Client: The target is arginyl-tRNA synthetase from a Flavobacteriaceae bacterium, an enzyme that loads arginine onto its tRNA; the chain may be only one domain of it. Target sequence: MLLNISYNDPRQKKEIDNIVGKPFSLQNRWKMGGIGSGKLVINSSSIEIHNLLILDNNINTCNIEIRPKGVIVHFRSLLETYGLIIPYFKLKLYKGKSKIYSIYMDQYYIKVNAEKHSIHEFFKKINDQKVLNTPQNLEDL
The binder is a minibinder of 63 residues. Starting sequence: MDDDDDDEFFLQMMRRLLRQLRENGPDQLPPEMEDFAEQFALDISNPERIEEEVAEFEEAMAQ

Here is the predicted structure of the unmutated complex.
């Protein structure tokens, strides 16, 4: 689900929390070594996201936030902030050639440059959280 | 062994962020503070929420 999240709407926050879970506590974010990717340079994206990104003349970046039940991909367009809200069961991650990661959900995708080792570690952290949120794996434990 | 020192260091970074938000606003943060806020998903547009989160962290440390 692609949302304009600029305006701190409480109903929208509830909707987001229902999809991806409430934010981790600050203590848990600290214990996890952080839950944000930092700025990732966007290489390309699906049409709806692309149409928002081309409105800015600056280099387009995004930041990925880890939530208990999914991730939020944050990016900006014309001083507004957009979020791609992705529950883990819809999240598809691919490591492509030439240090590119691709993030897919339904018709949406974002491809980001992943030149730093820390970016690979962050995507592993997403996968670990996705595995922890998978019912079959929880039953095996 | 040094868990209390690490937690206190994290709190010092949080307090530094809050001070810089009060003095300079979210658009004038130094790059290292902006990176810190992104790493921990801190809403720099809402310093009151950040203050609440720090208080919750401090309360958890006291337990």
């Amino acid at each position: 689900m692609l949302l304009n999240i600029s305006y701190n709407d409480p109903r929208q926050k509830k909707e987001i929390d229902n999809i991806v879970g409430k934010p981790f506590s600050l203590q848990n974010r600290w214990k996890m070594g952080g839950i944000g990717s930092g700025k990732l340079v966007i290489n390309s994206s699906s049409i709806e996201i692309h149409n928002l990104l081309i409105l800015d003349n600056n280099i387009n970046t995004c930041n990925i936030e880890i939530r208990p039940k999914g991730v939020i991909v944050h990016f900006r367009s014309l001083l507004e902030t957009y979020g791609l809200i992705i529950p883990y069961f819809k999240l598809k991650l691919y490591k492509g050639k030439s240090k590119i990661y691709s993030i897919y959900m339904d018709q949406y995708y974002i491809k980001v440059n992943a030149e730093k080792h820390s970016i690979h570690e962050f995507f592993k952290k997403i996968n670990d959280q996705k595995v922890l949120n998978t019912p079959q794996n929880l039953e095996d434990l | 062994m040094d868990d209390d020192d690490d937690d206190e260091f994290f709190l010092q970074m949080m307090r530094r962020l809050l001070r810089q938000l009060r003095e300079n606003g979210p658009d004038q943060l130094p790059p290292e503070m902006e990176d810190f806020a992104e790493q921990f998903a801190l809403d720099i547009s809402n310093p009151e929420r950040i203050e609440e989160e720090v208080a919750e962290f401090e309360e958890a440390m006291a337990q």
What does the site look like?

Consultant: It centres on a target helix carrying L26, Q27, R29 and W30, so it offers greasy surface beside a positive charge. Next to it run a glycine-rich loop (G33, G34, I35, G36, G38, K39) and strand residues N63, E65 and H74. On the starting binder, F10, M14 and F57 pack against target L26 or W30, E53 pairs with target R29, and E34 and E38 pair with target K39. Structures and verdicts alike are computer predictions; nothing here is a measured affinity.

Client: The first variant makes three edits: Q to E at position 39, A to E at 41 and E to Y at 53. Q39's side chain H-bonds the backbone of target G33, A41 sits against target I35 and E65, and E53 salt-bridges target R29. What happens?

Consultant: It underperforms the starting design in silico by a wide margin, so the start remains the working design. E39 loses the side-chain H-bond to G33, E41 gains an H-bond to target N63 but sits near the like charge of E65, and Y53 keeps only its packing on L26. Misplaced charge probably contributes, though the three edits can't be separated.

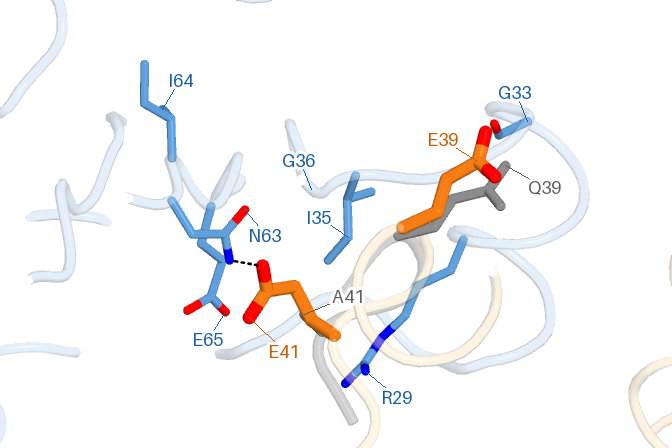
Close-up of A41E and Q39E beside target G33, I35, N63 and E65, with the old side chains gray, the new ones orange and the target blue. The close-ups each come from a single predicted structure, whose polar contacts are dashed; the text goes by what most predictions agree on, which may be fewer bonds.

Client: Next, F to N at position 10, A to S at 41 and F to Y at 57. F10 packs on target L26 and W30; F57 covers L26, Q27 and W30.

Consultant: Predicted affinity decreases, and the working design stands. N10 and Y57 both lose L26, while S41 adds an H-bond to target E65. A likely reason is that polar N10 suits greasy L26 poorly, but the edits came together.

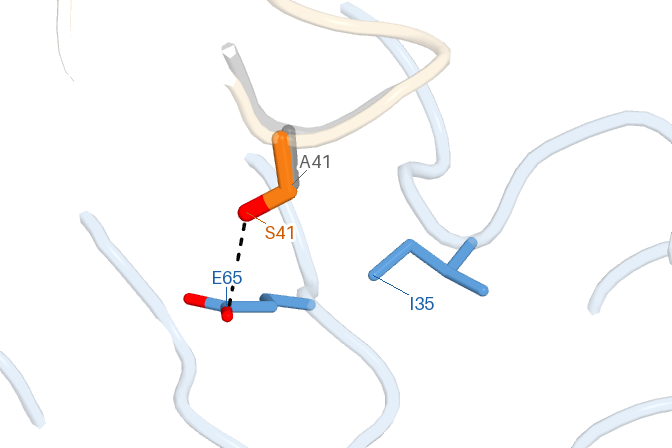
Close-up of A41S beside target I35 and E65.

Client: What about Q to R at position 39 with F to Y at 40? F40 packs on target R29, W30, G33 and G34, and its backbone H-bonds R29.

Consultant: Binding is predicted to stay about the same, so the pair is not carried forward. R39 still H-bonds the backbone of target G33, and Y40 keeps every contact F40 had. Presumably the aromatic ring is what matters at 40, and tyrosine retains it.

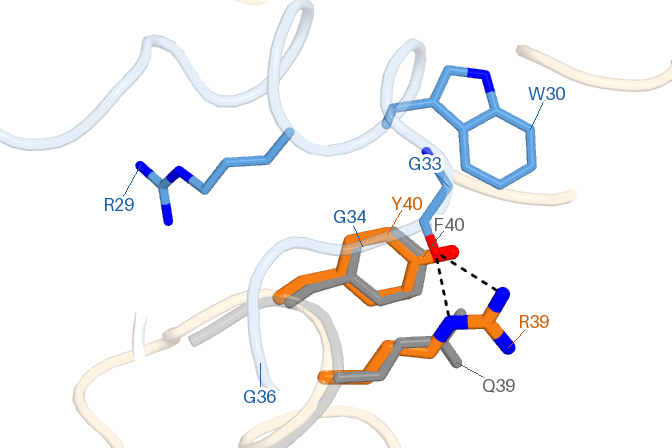
Close-up of F40Y and Q39R beside target R29, W30, G33 and G34.

Client: Then F to M at position 10, F to A at 40 and D to L at 43, where D43 only grazes target N8.

Consultant: This variant is predicted to impair binding severely, and the working design is unchanged. The binder settles in a different pose: M10 touches L26, Q27 and W30, L43 reaches L26 and W30, and A40 has no lasting contact. Alanine is probably too small to replace the ring at 40, though the shifted pose blurs any single cause.

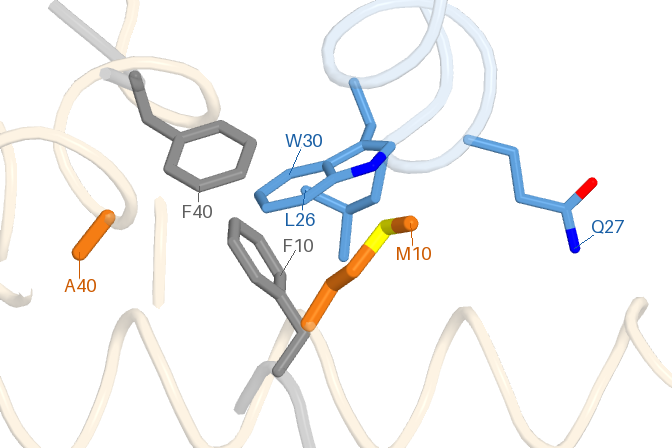
Close-up of F10M and F40A near target L26, Q27 and W30, with the old binder laid onto the new pose.

Client: Now F to L at position 40 and L to Y at 42. L42 lies at the edge of target L26 and R29.

Consultant: A large drop in predicted affinity, so neither edit is kept. The model finds no binding arrangement it trusts, which leaves no new contacts to interpret. Leucine is greasy but lacks a ring, which may matter; Y42 could equally be at fault.

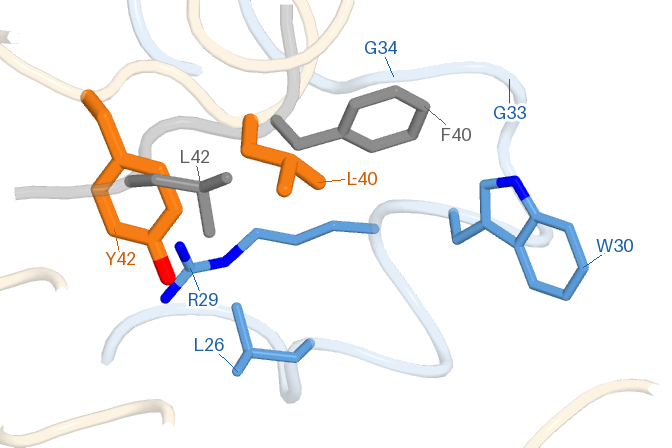
Close-up of F40L and L42Y near target L26, R29, W30 and G33.

Client: And F to R at position 40 with A to Y at 41?

Consultant: It is expected to reduce affinity greatly; the working design remains the start. Again the predicted complex is too uncertain to read contacts from. R40 would bring positive charge close to target R29, a plausible problem, but the bulk of Y41 arrives with it.

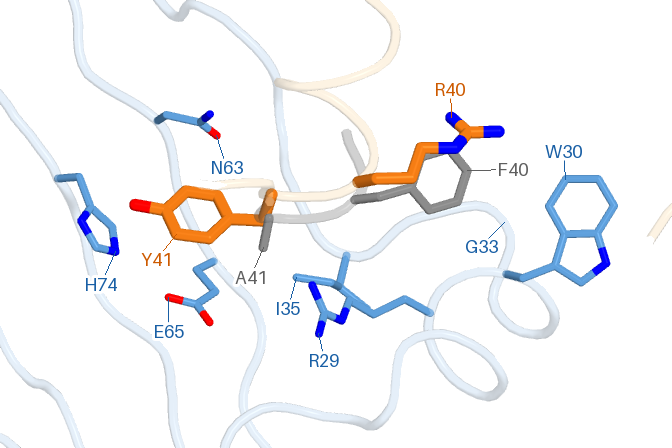
Close-up of A41Y and F40R near target R29, W30, I35 and E65.

Client: The next variant has Q to K at position 39, F to Y at 40 and A to M at 41. The old residues are the ones already described.

Consultant: This one outperforms the working design in silico and replaces it, so K39, Y40 and M41 carry forward. K39 gives up the side-chain H-bond to G33 and packs on target G34; Y40 holds F40's contacts; M41 covers I35 and E65 and adds G36 and H74. The longer greasy side chain at 41 is a likely contributor, since R39 with Y40 made little difference earlier, but K39 is also new.

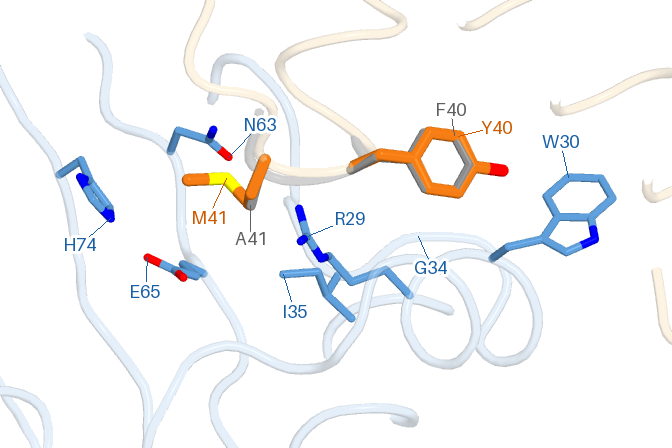
Close-up of F40Y and A41M beside target R29, W30, I35, E65 and H74.

Client: On that design, K to E at position 39 and Y to T at 40?

Consultant: Predicted affinity decreases sharply, and the working design keeps K39 and Y40. T40 retains the backbone H-bond to target R29 but none of the packing, and E39 no longer packs on G34. Contacts from D7, E53 and F57 thin out too. Losing the large ring probably hurts, though the charge reversal at 39 can't be excluded.

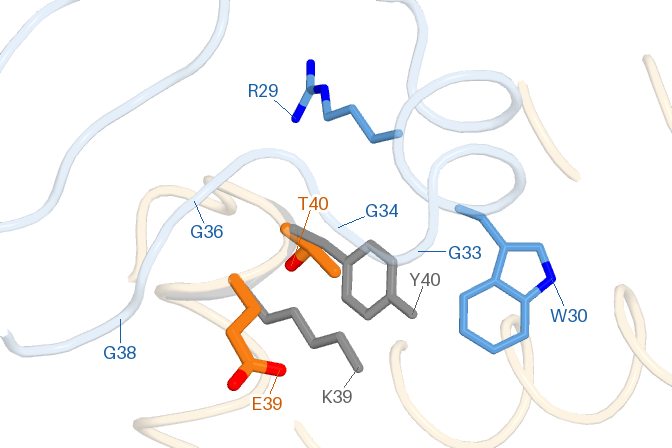
Close-up of K39E and Y40T beside target R29, W30, G33 and G34.

Client: Next, D to A at position 7 and D to A at 35. D7 H-bonds target W30; D35 has no lasting target contact.

Consultant: The variant is predicted to improve binding and becomes the working design, with A7 and A35. A7 now packs on W30, neighbouring D6 takes up an H-bond to W30, M61 packs there too, and E38's backbone H-bonds target N63. A small greasy residue probably suits W30's surface better than an acid, although D35A is not tested apart.

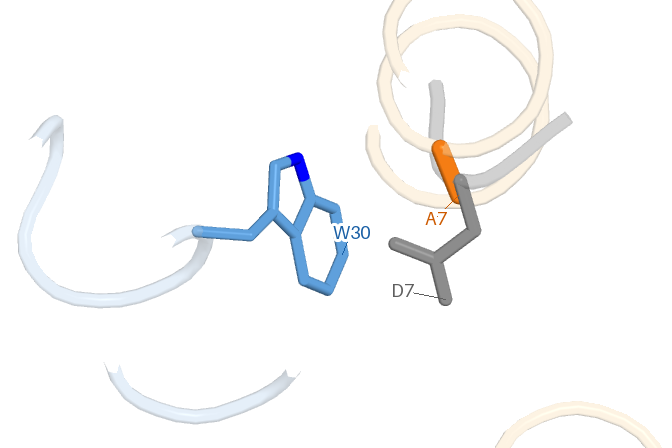
Close-up of D7A beside target W30.

Client: Then Y to T at position 40, E to Q at 53 and A to Y at 60, where A60 just brushes target Q27?

Consultant: It underperforms in silico, and nothing is carried forward. Y60 gains packing on Q27 and W30, but T40 loses all its packing and Q53 loses the salt bridge with target R29. The new ring apparently doesn't make up for those losses.

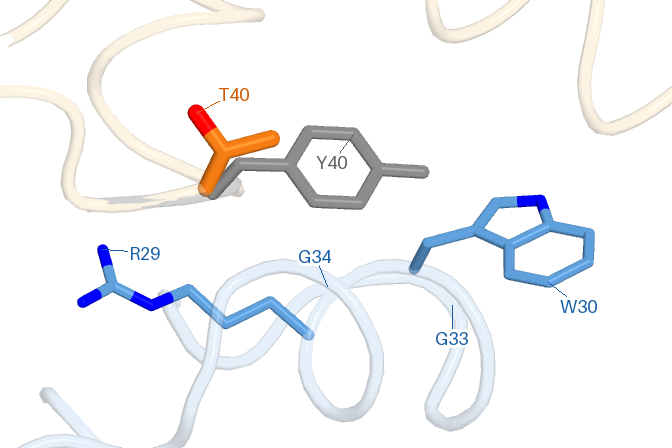
Close-up of Y40T beside target R29, W30, G33 and G34.

Client: M to R at position 13 and L to V at 42? M13 doesn't touch the target.

Consultant: Little changes in the prediction, and the working design stays. R13 is still clear of the target and V42 only skims R29. D6 and M61 lose their contacts with W30, so those look dispensable here.

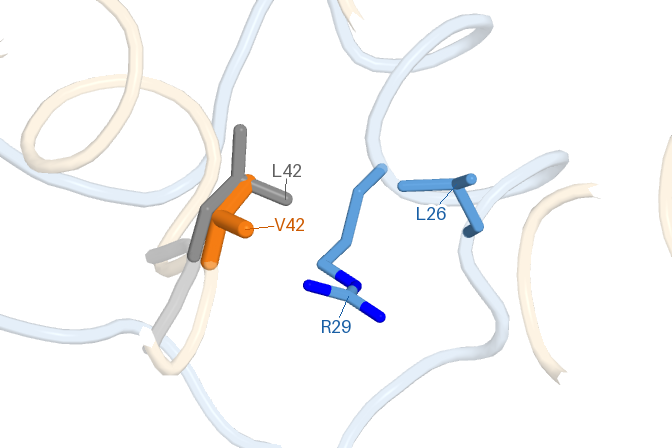
Close-up of L42V near target L26 and R29.

Client: What of K to Q at position 39 and M to Q at 61, given that K39 packs on target G34 and M61 on W30?

Consultant: Predicted affinity is roughly level, so the edits are not adopted. Q39 regains the side-chain H-bond to the backbone of G33, while Q61 stays on W30 and H-bonds target Q27. Both sites seem to accept a flexible polar side chain.

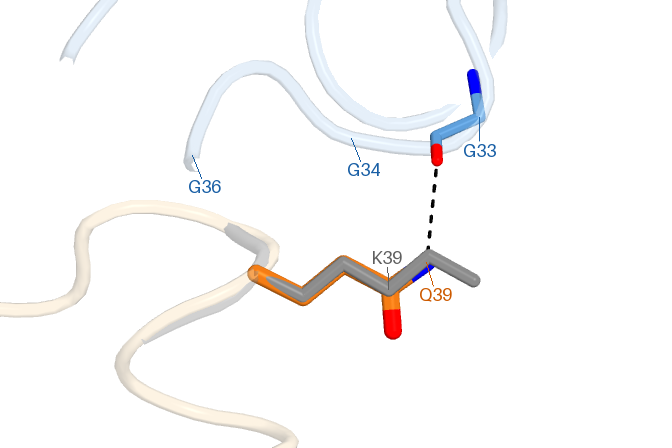
Close-up of K39Q beside target G33, G34 and G36.

Client: D to E at position 5 and D to E at 27, neither of which contacts the target?

Consultant: No real difference is expected, and the working design is retained. Neither glutamate reaches the target, and the charge is the same as before. D6 loses its H-bond to W30, again at no clear cost.

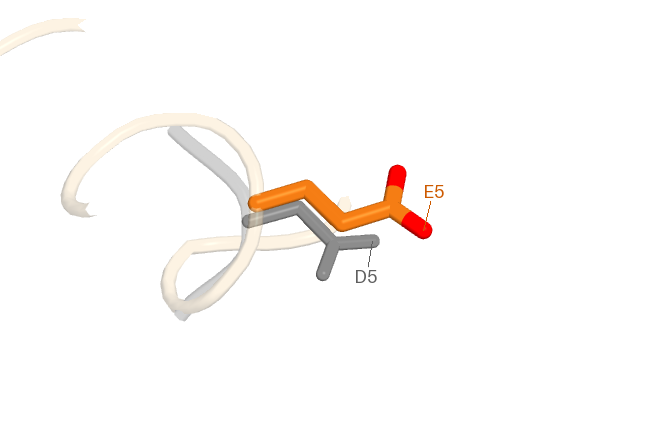
Close-up of D5E, with no target residue close enough to be drawn.

Client: Now Y to G at position 40 with E to Q at 53.

Consultant: Binding is predicted to suffer badly, so Y40 and E53 stay. The model offers no dependable placement, hence no contacts to compare. Glycine has no side chain to cover R29 and W30, a likely part of the trouble, alongside the lost charge at 53.

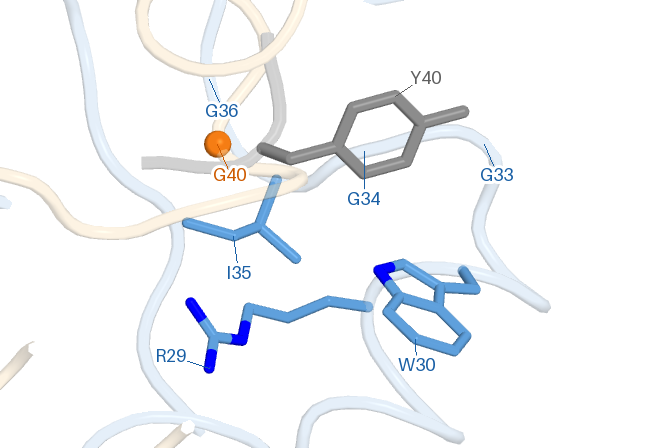
Close-up of Y40G near target R29, W30, G33 and G34.

Client: And F to V at position 10, E to L at 34 and K to W at 39? E34 salt-bridges target K39.

Consultant: This is expected to reduce affinity by a large amount; the working design holds. V10 loses L26, L34 merely skims target K39, and W39 no longer packs on G34. Swapping an acid for leucine beside a lysine probably costs something, but three edits share the result.

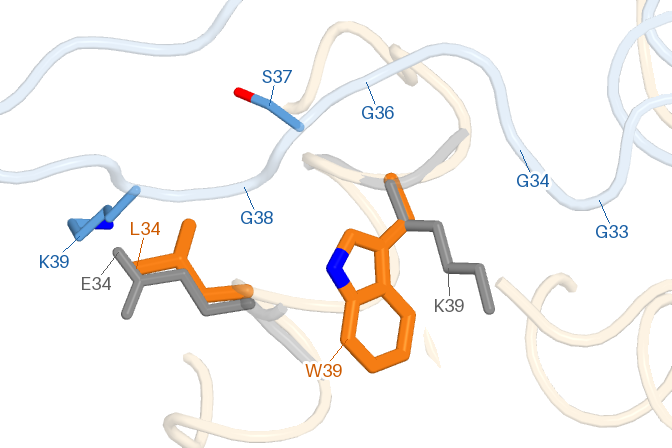
Close-up of K39W and E34L beside target G33, G34, G36 and K39.

Client: D to Y at position 6 and E to F at 53? D6 H-bonds and packs on target W30.

Consultant: It falls far behind the working design in silico, and neither edit is kept. Y6 still packs on W30 without the H-bond, and F53 packs on L26 and R29 without the salt bridge. The missing negative charge opposite R29 is the likelier loss, since D6's H-bond has proved expendable.

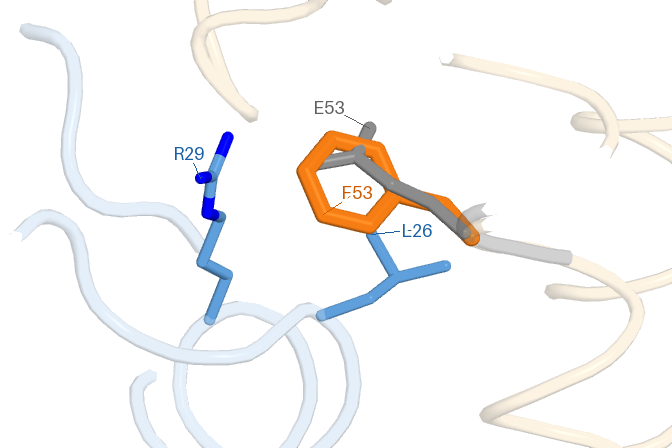
Close-up of E53F beside target L26 and R29.

Client: A to R at position 7, F to H at 10 and E to K at 53?

Consultant: Predicted affinity drops heavily, leaving the working design as it was. R7 hardly meets W30, H10 loses L26, and K53 puts a positive charge near target R29. That repulsion is a probable factor, not an isolated one.

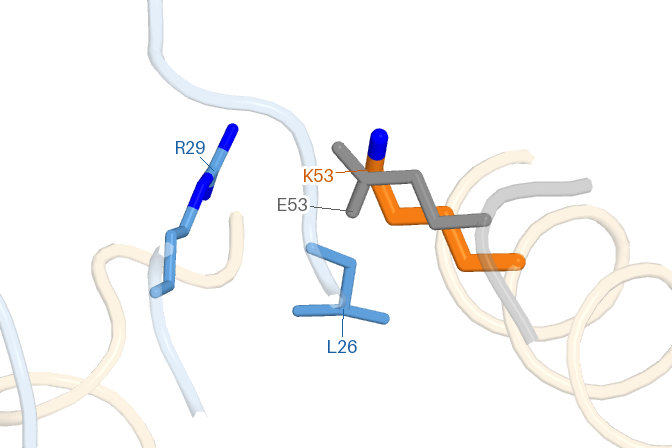
Close-up of E53K beside target L26 and R29.

Client: E to H at position 38, M to V at 41 and V to Y at 54? E38 salt-bridges target K39, and V54 only skirts L26.

Consultant: The variant is predicted to impair binding, and the working design is kept. H38 packs on target K39 without the salt bridge, V41 loses nearly everything M41 touched, including the backbone H-bond to R29, and Y54 gains nothing. Valine is probably too short to cover what methionine does.

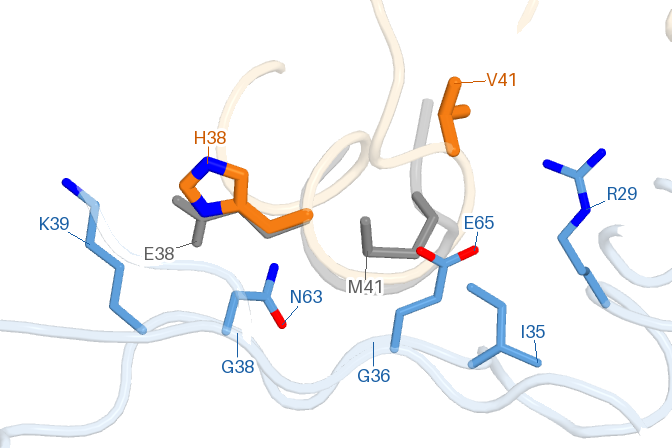
Close-up of M41V and E38H beside target R29, I35, K39 and E65.

Client: So which design comes out best?

Consultant: The one carrying D7A, D35A, Q39K, F40Y and A41M, predicted to bind better than the start. Final sequence: MDDDDDAEFFLQMMRRLLRQLRENGPDQLPPEMEAFAEKYMLDISNPERIEEEVAEFEEAMAQ

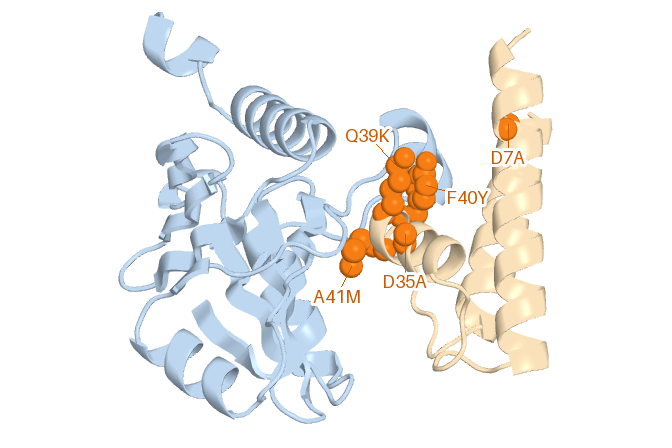
The whole final complex, target pale blue and binder pale orange, with the side chains that differ from the start as orange spheres.

Client: What does this target want from a binder?

Consultant: The predictions favor a large aromatic at 40, over target R29 and W30: F and Y serve equally, while A, L, R, T and G all appear in losing variants. They favor F at 10, against L26 and W30, since N, M, V and H all sit in losing variants, and a greasy contact at 57. At 41, methionine looks best; E, S, Y and V fare worse in company. Position 53 wants an acid facing target R29, as Y, Q, F and K all come with losses, and acids at 34 and 38 suit target K39. Position 39 tolerates Q, K or R, but E and W appear only in poor variants. A small greasy residue at 7 looks favorable. Avoid positive charge near R29, negative charge near E65, and small or polar replacements where the binder covers L26 and W30. Most edits came in groups, so these are leanings, not proofs.